The starting design is an 88-residue minibinder that lays its second and fourth helices against a colicin immunity protein from Pinibacter, or possibly one domain of that protein.

Target: MLEYFGLIEKRMIINKLKKLLNNALISSREERILIIKEFQHAVWEDDSIEDENINDILTDAAYIFDFYEPNEEWRKEDPSYYGDERLIKEITQALQKLE

Starting binder: DLVEELLDIYRELLDTGAGADNFRKTYKLLRRIERYVGANGDADTVREAAELLLEFAEKVKDPEDAQALRNIARRGLREIEEEEEEEQ

This is the structural model for those sequences.
Amino acid sequence: MLEYFGLIEKRMIINKLKKLLNNALISSREERILIIKEFQHAVWEDDSIEDENINDILTDAAYIFDFYEPNEEWRKEDPSYYGDERLIKEITQALQKLE
Amino acid sequence: DLVEELLDIYRELLDTGAGADNFRKTYKLLRRIERYVGANGDADTVREAAELLLEFAEKVKDPEDAQALRNIARRGLREIEEEEEEEQ
Repeated sequence: MLEYFGLIEKRMIINKLKKLLNNALISSREERILIIKEFQHAVWEDDSIEDENINDILTDAAYIFDFYEPNEEWRKEDPSYYGDERLIKEITQALQKLE
Repeated sequence: DLVEELLDIYRELLDTGAGADNFRKTYKLLRRIERYVGANGDADTVREAAELLLEFAEKVKDPEDAQALRNIARRGLREIEEEEEEEQ
């Protein structure tokens, strides 16, 4: 009984995460910022994904999204930060890896 | 009480250098702990967590990984500052 809900939960979380990435690509900048935070939070909280390749792709994406800084003045303070153009590239690459 | 246990895990990760073989897994754990501490800890606890992350960043050899830890700490401190402004 609970095992079946666990299988549903695993399938739902991966689909949710892919949907968040796709929505981030087609959304406004303000919406994208929120969607990426939601993606990261879901990735950090998830323990249900057993496929190491899928898990690595998702955690790498969530990791690199932490270097996105929408505030231009804060972005200038550290060369490791990047802006909207690279964020789109990183989202697209994550989706390509998840295909 | 759970918050203090999580800070002890932070200190253990710092002491053992646990990121050496798979920093992405260590990072995930640190982000999960940081988020829980931010939601449930008081401002002093959040500052302590941020200070531990900054100390950890000084010991990490990969400069990108060190910067990632500093980013977590800075964001945690910004959230405290925003909460204090809202209370005013």

Helix 2 runs past the target's Trp44 and Tyr63 and the acidic residues around them, while helix 4 covers the target's Phe67 and reaches Trp74 and Tyr81. Every structure and effect here comes from a computer prediction, with nothing measured. Each mutant is built on the incumbent, the best design so far, and swaps always refer to the binder.

## Positions 68 and 74

Which is predicted to bind more tightly, the A68N, R74Y mutant or the starting design? The starting design. Ala68 nestles against the target's Tyr63 and Phe67, whereas the larger, polar Asn keeps only Phe67. Tyr74 gives up arginine's salt bridge to the target's Asp78. Either loss could matter.

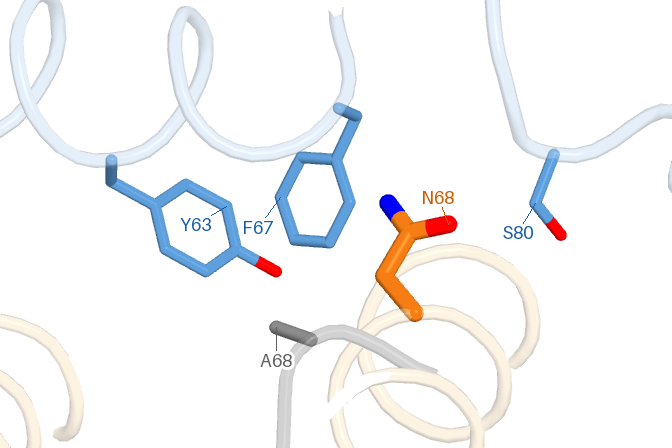
A68N beside Tyr63 and Phe67, with the old side chain gray, the new one orange and target residues blue. Here and below, any dashes link polar atoms that lie close in one sampled model; the text counts only contacts that most of the models share.

## Positions 35 and 36

Is R35D with Y36R predicted to make the better binder? Yes. Arg35 lies against the target's His41 and pairs with Glu45. In the mutant, Asp35 hydrogen-bonds to His41, and Arg36, replacing an idle tyrosine, takes over the Glu45 salt bridge. Perhaps that acid is better approached from position 36. Although the binder's Arg74 loses its salt bridge, both swaps carry forward.

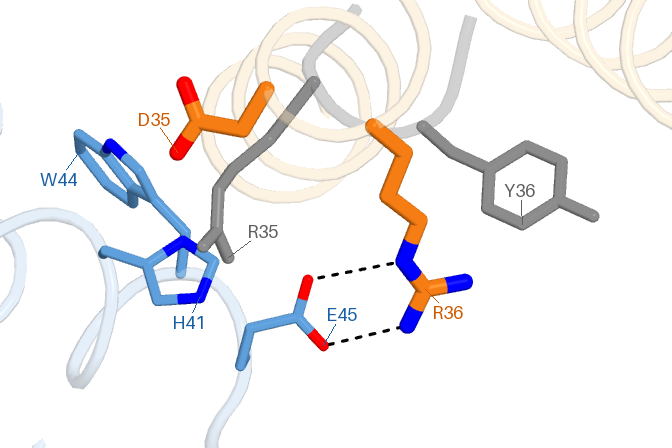
R35D and Y36R with the target's His41, Trp44 and Glu45.

## Positions 37 and 72

Does V37I with I72V hurt predicted binding? No, it helps, and this mutant becomes the incumbent. Neither residue at 37 engages the target, Val72 merely grazes the target's Asp66, and the binder's Lys28 loses a salt bridge. The contacts do not explain the gain.

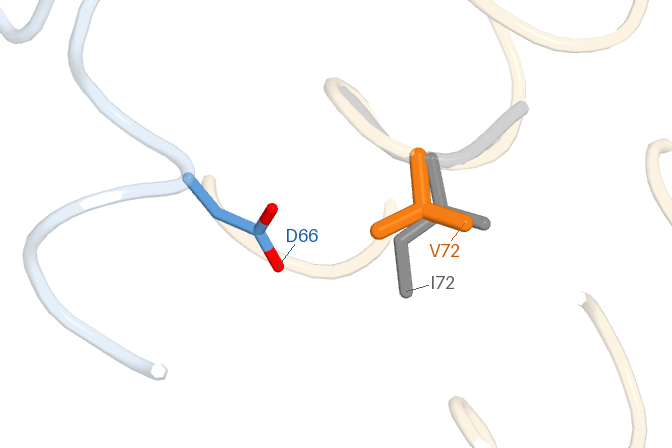
I72V near the target's Asp66.

## Positions 31 and 72

How does R31Y with V72W stack up against the incumbent? Far behind in predicted binding. Arg31 rests on the target's Trp44 while pairing its charge with Asp66. Tyr31 keeps Trp44 and reaches His41, but cannot form the salt bridge. Trp72 finds no lasting partner, and its bulk may also disturb the binder's fold.

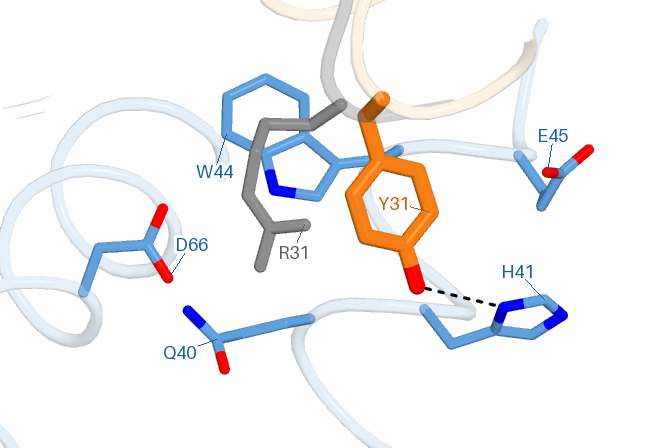
R31Y among the target's His41, Trp44 and Asp66.

## Positions 23 and 31

Which should bind more tightly, the F23Y, R31S mutant or the incumbent? The incumbent, by a wide predicted margin. Tyr23 keeps phenylalanine's contact with the target's Tyr63 and adds Trp44, but little Ser31 trades Trp44 and Asp66 for a hydrogen bond to His41. The binder shifts position and its Arg32 leaves Trp44, suggesting that Arg31 helps seat helix 2.

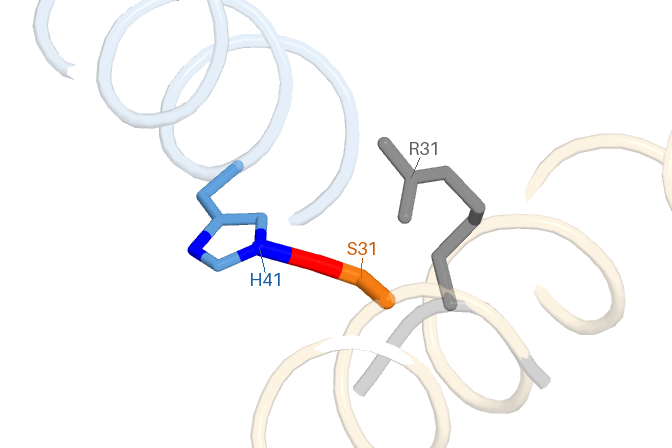
R31S near the target's His41, with the old binder laid onto the new pose.

## Positions 23 and 36

Is the F23S, R36Q mutant predicted to bind better? No, far worse. Ser23 lacks the ring that meets the target's Tyr63. Gln36 still reaches the target's Glu45, but with a neutral hydrogen bond in place of a salt bridge. Ring and charge go together, so we cannot divide the blame.

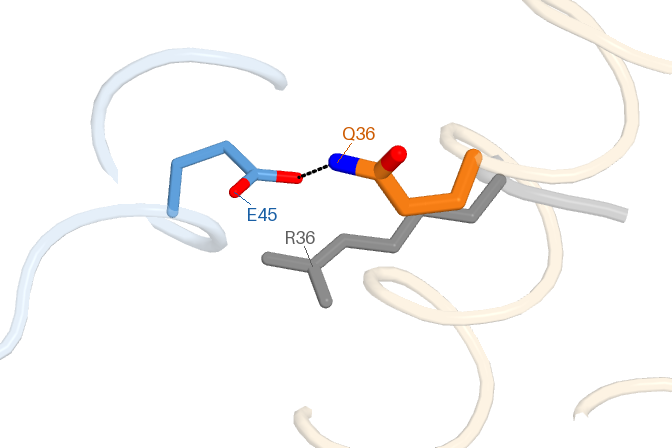
R36Q facing the target's Glu45.

## Positions 31 and 32

Does R31I with R32M hurt predicted binding? Yes, badly. Both arginines lie against the target's Trp44, with Arg31 bridging to Asp66 and Arg32 to Asp47. Hydrophobic replacements offer those acids no counter-charge, a plausible cause. The mutant's placement is too uncertain for us to read new contacts.

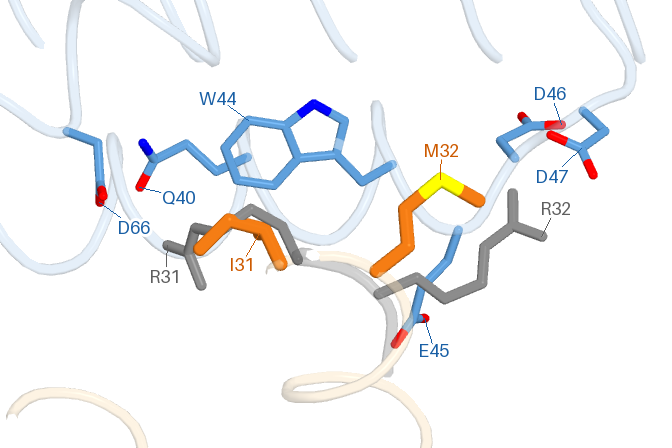
R31I and R32M with the target's Trp44, Asp47 and Asp66.

## Positions 35 and 71

Where does D35A with N71H stand against the incumbent? Roughly level in the prediction, so the incumbent stays. Ala35 drops the hydrogen bond to the target's His41. Where Asn71 meets only the target's Tyr81, histidine also touches Phe67 and hydrogen-bonds to Glu69 and the Asp66 backbone, while the binder's Arg75 loses its salt bridge to Glu69. Gains and losses may cancel.

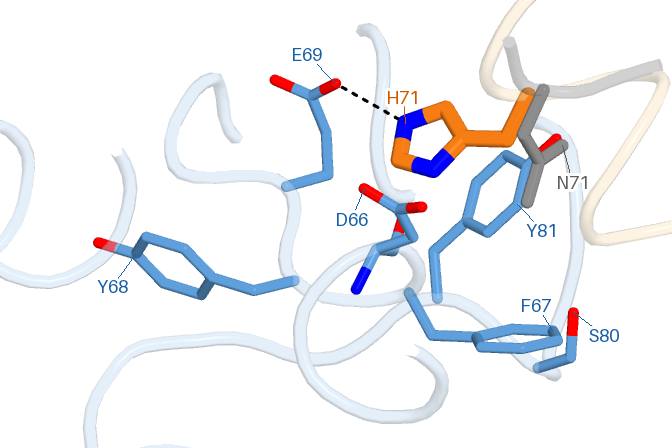
N71H among the target's Asp66, Phe67, Glu69 and Tyr81.

## Positions 24 and 67

Between the R24Y, Q67H mutant and the incumbent, which is modelled as the tighter binder? The incumbent. Tyr24 stays against the target's Asp60 and Tyr63, without arginine's salt bridge. His67 keeps glutamine's hydrogen bond to the target's Asp78 but leaves Phe67 for Tyr81. The lost charge is a tempting explanation, though nothing here isolates it.

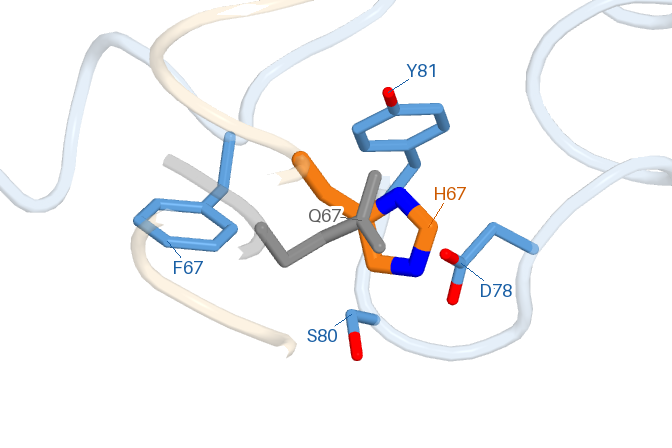
Q67H with the target's Phe67, Asp78 and Tyr81.

## Positions 24 and 35

Is R24L with D35L a predicted improvement? No, it is comparable, and the incumbent stays. Leu24 also touches the target's Asp60 and Tyr63 without a salt bridge, so that bridge looks dispensable, or at least replaceable. Leu35 exchanges a hydrogen bond for nonpolar contact with the target's His41 and Trp44, which may compensate.

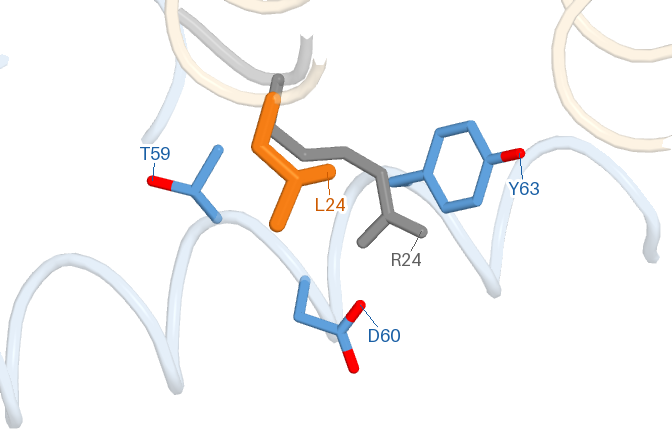
R24L beside the target's Asp60 and Tyr63.

## Positions 35 and 36 again

Does D35H with R36Y harm predicted binding? Yes. His35 preserves the hydrogen bond to the target's His41 and leans against it, but Tyr36 abandons Glu45. Since position 35 has accepted quite different side chains, losing Arg36 is the likelier cause, even with the binder's Lys28 gaining a bridge to the target's Asp47.

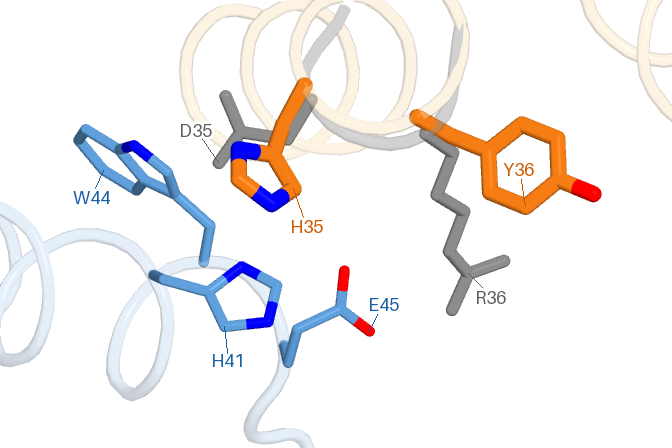
D35H and R36Y near the target's His41 and Glu45.

## Positions 8 and 71

How does D8G with N71I compare with the incumbent? It is ahead in predicted binding, and both swaps are kept. Ile71 gives up asparagine's hydrogen bond to the target's Tyr81 and lies against both that ring and Phe67, a natural setting for a hydrophobic side chain. The binder's Glu64 also gains the target's Tyr63. Position 8, in helix 1, stays clear of the target, so Ile71 probably contributes more, though an indirect effect of glycine remains possible.

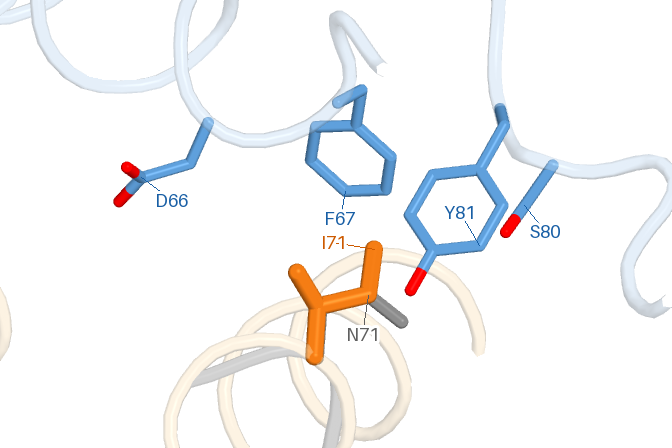
N71I with the target's Phe67 and Tyr81.

## Positions 59 and 64

Which does the model favor, the K59L, E64Q mutant or the incumbent? Neither; they look equivalent, and nothing is adopted. Position 59 is off the interface with either residue. Gln64 retains glutamate's contacts with the target's Tyr63 and Phe67 and adds a hydrogen bond to Tyr63, while the binder's Phe23 slips off that ring.

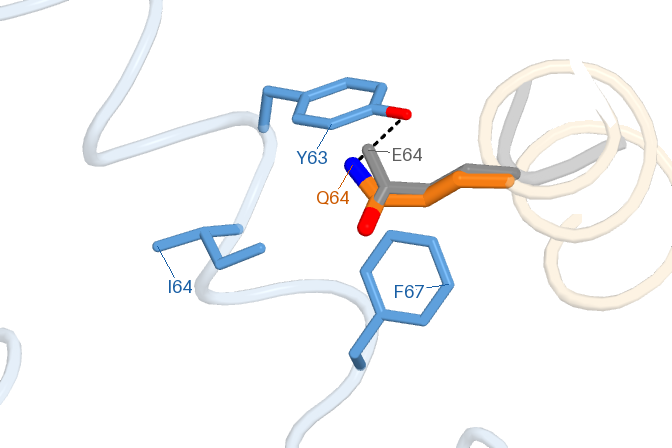
E64Q beside the target's Tyr63 and Phe67.

## Positions 38 and 64

Is E64Q predicted to do better than the incumbent when paired with G38N? No, about the same, so the incumbent holds. Position 38 engages nothing on the target before or after, and Gln64 again hydrogen-bonds to the target's Tyr63. With two different partners, then, that extra bond brings no evident benefit.

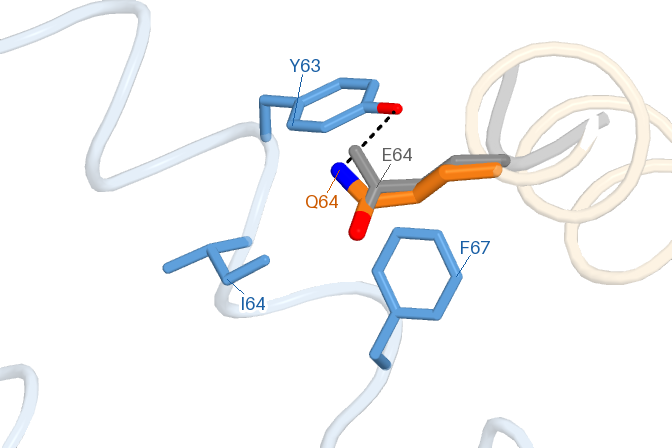
E64Q in this mutant, with the target's Tyr63, Ile64 and Phe67.

## Positions 68 and 71

Does A68S with I71N weaken predicted binding? Yes. Ser68 touches the target's Tyr63 and Phe67 as alanine does, but brings a hydroxyl to an aromatic patch. Asn71 keeps the target's Tyr81 and lets go of Phe67. Both swaps add polarity where the surface seems to prefer hydrocarbon.

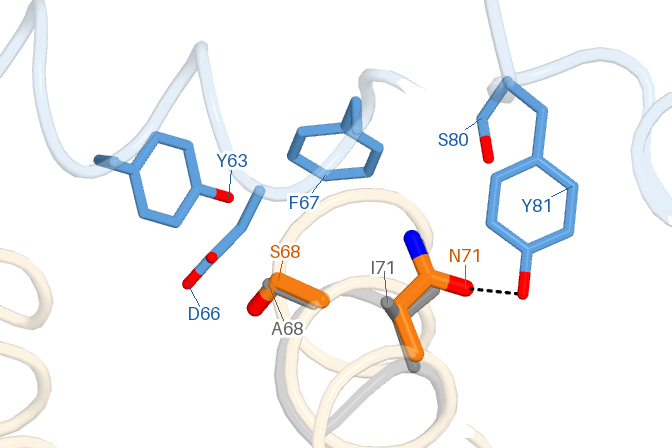
A68S and I71N against the target's Tyr63, Phe67 and Tyr81.

## Positions 71 and 78

How does I71V with R78D fare against the incumbent? It falls behind in the prediction. Valine, though smaller, still meets the target's Phe67 and Tyr81. Aspartate at 78 loses arginine's contact with the target's Trp74, and the binder's Arg74 loses its salt bridge. Adding an acid near the target's Glu69 and Asp78 may be the greater cost.

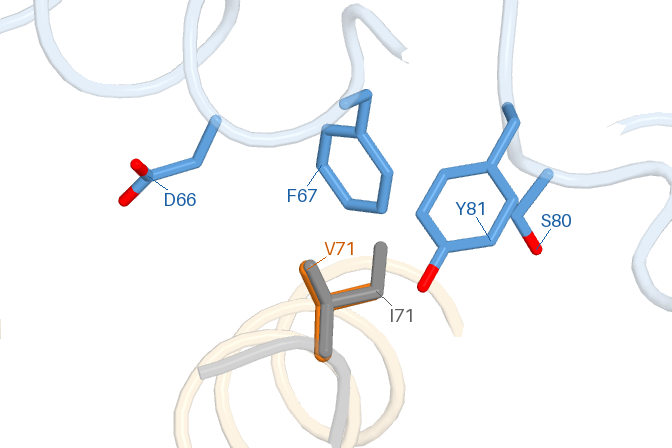
I71V near the target's Phe67 and Tyr81.

## Positions 28 and 36

Which is expected to hold the target more tightly, the K28Y, R36M mutant or the incumbent? The incumbent, by far. Tyr28 keeps the target's Trp44 and adds Thr59, but loses lysine's hydrogen bond to the Asp46 backbone. Met36 leaves the target's Glu45 without its salt bridge. Helix 2 thus sheds positive charge beside an acidic stretch, probably the source of the trouble.

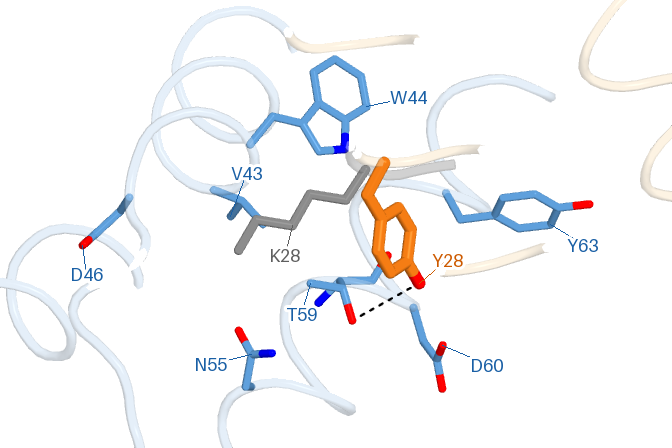
K28Y among the target's Trp44, Asp46 and Thr59.

## Positions 28 and 75

Is K28M with R75K predicted to give the better binder? No, a worse one. Met28 retains the target's Trp44 but has no donor for the Asp46 backbone. Lys75 keeps the hydrogen bonds to the target's Asp66 and Tyr68 backbone, yet misses Glu69. Arginine's broader tip can serve more partners at once, though either swap could be responsible.

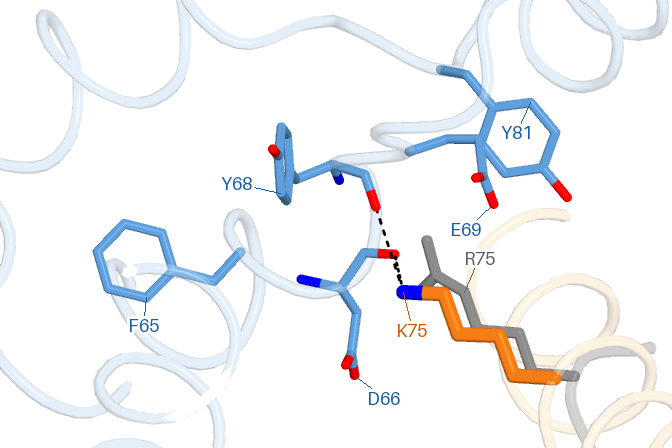
R75K with the target's Asp66, Tyr68 and Glu69.

## Positions 31 and 78

Does R31F with R78Y hurt predicted binding? Yes, severely. Rings replace the arginines that rest on the target's Trp44 and Trp74, and Phe31 has no charge for Asp66. The model cannot place this mutant reliably, so its contacts are unknown. Every mutant lacking Arg31 fares much worse, which points to that residue, although each carries a second swap.

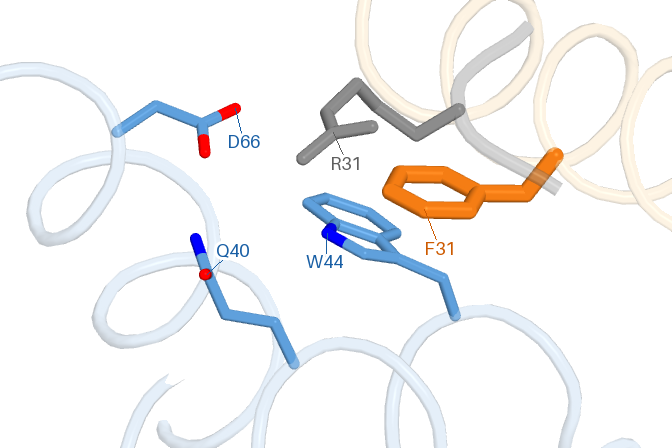
R31F near the target's Trp44 and Asp66.

## What the target asks of a binder

The best design carries D8G, R35D, Y36R, V37I, N71I and I72V. Its predicted binding is far better than that of the start, and its interface is modelled with confidence.

Final binder: DLVEELLGIYRELLDTGAGADNFRKTYKLLRRIEDRIGANGDADTVREAAELLLEFAEKVKDPEDAQALRIVARRGLREIEEEEEEEQ

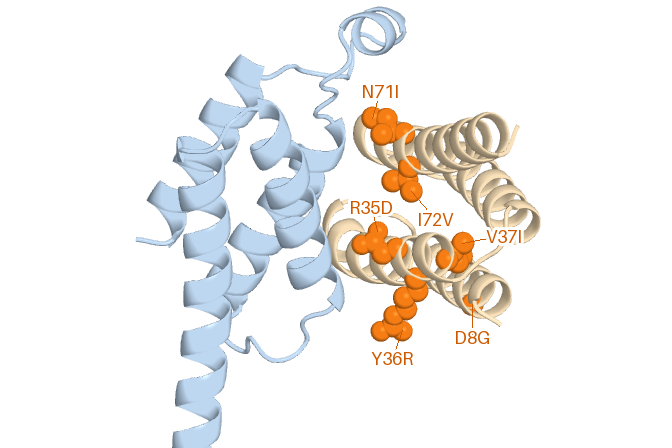
The final complex, with the target pale blue, the binder pale orange and side chains that differ from the start as orange spheres.

On helix 2, the predictions favor long, positive side chains that can lie along the target's Trp44 or reach the acids around it. Arg31, paired with the target's Asp66, has the strongest case, followed by Arg36, paired with Glu45. The binder's Lys28 and Arg32 fit the same pattern. Its Phe23 and Tyr27 supply rings against the target's Tyr63, although Tyr27 is never varied.

On helix 4, they favor a small, nonpolar Ala68 against the target's Tyr63 and Phe67, and a hydrophobic Ile71 against Phe67 and Tyr81. Arginines at binder positions 74, 75 and 78 suit the target's Asp78, Glu69 and Trp74, respectively. There appears to be more freedom at binder positions 35 and 64, and leucine can be accommodated at 24.

Because the swaps come in pairs, these preferences are inferences. The predictions argue against neutral replacements at 28, 31, 32 and 36, even aromatic ones, against polar side chains at 68 or an acid at 78, and against counting on an extra hydrogen bond to improve binding.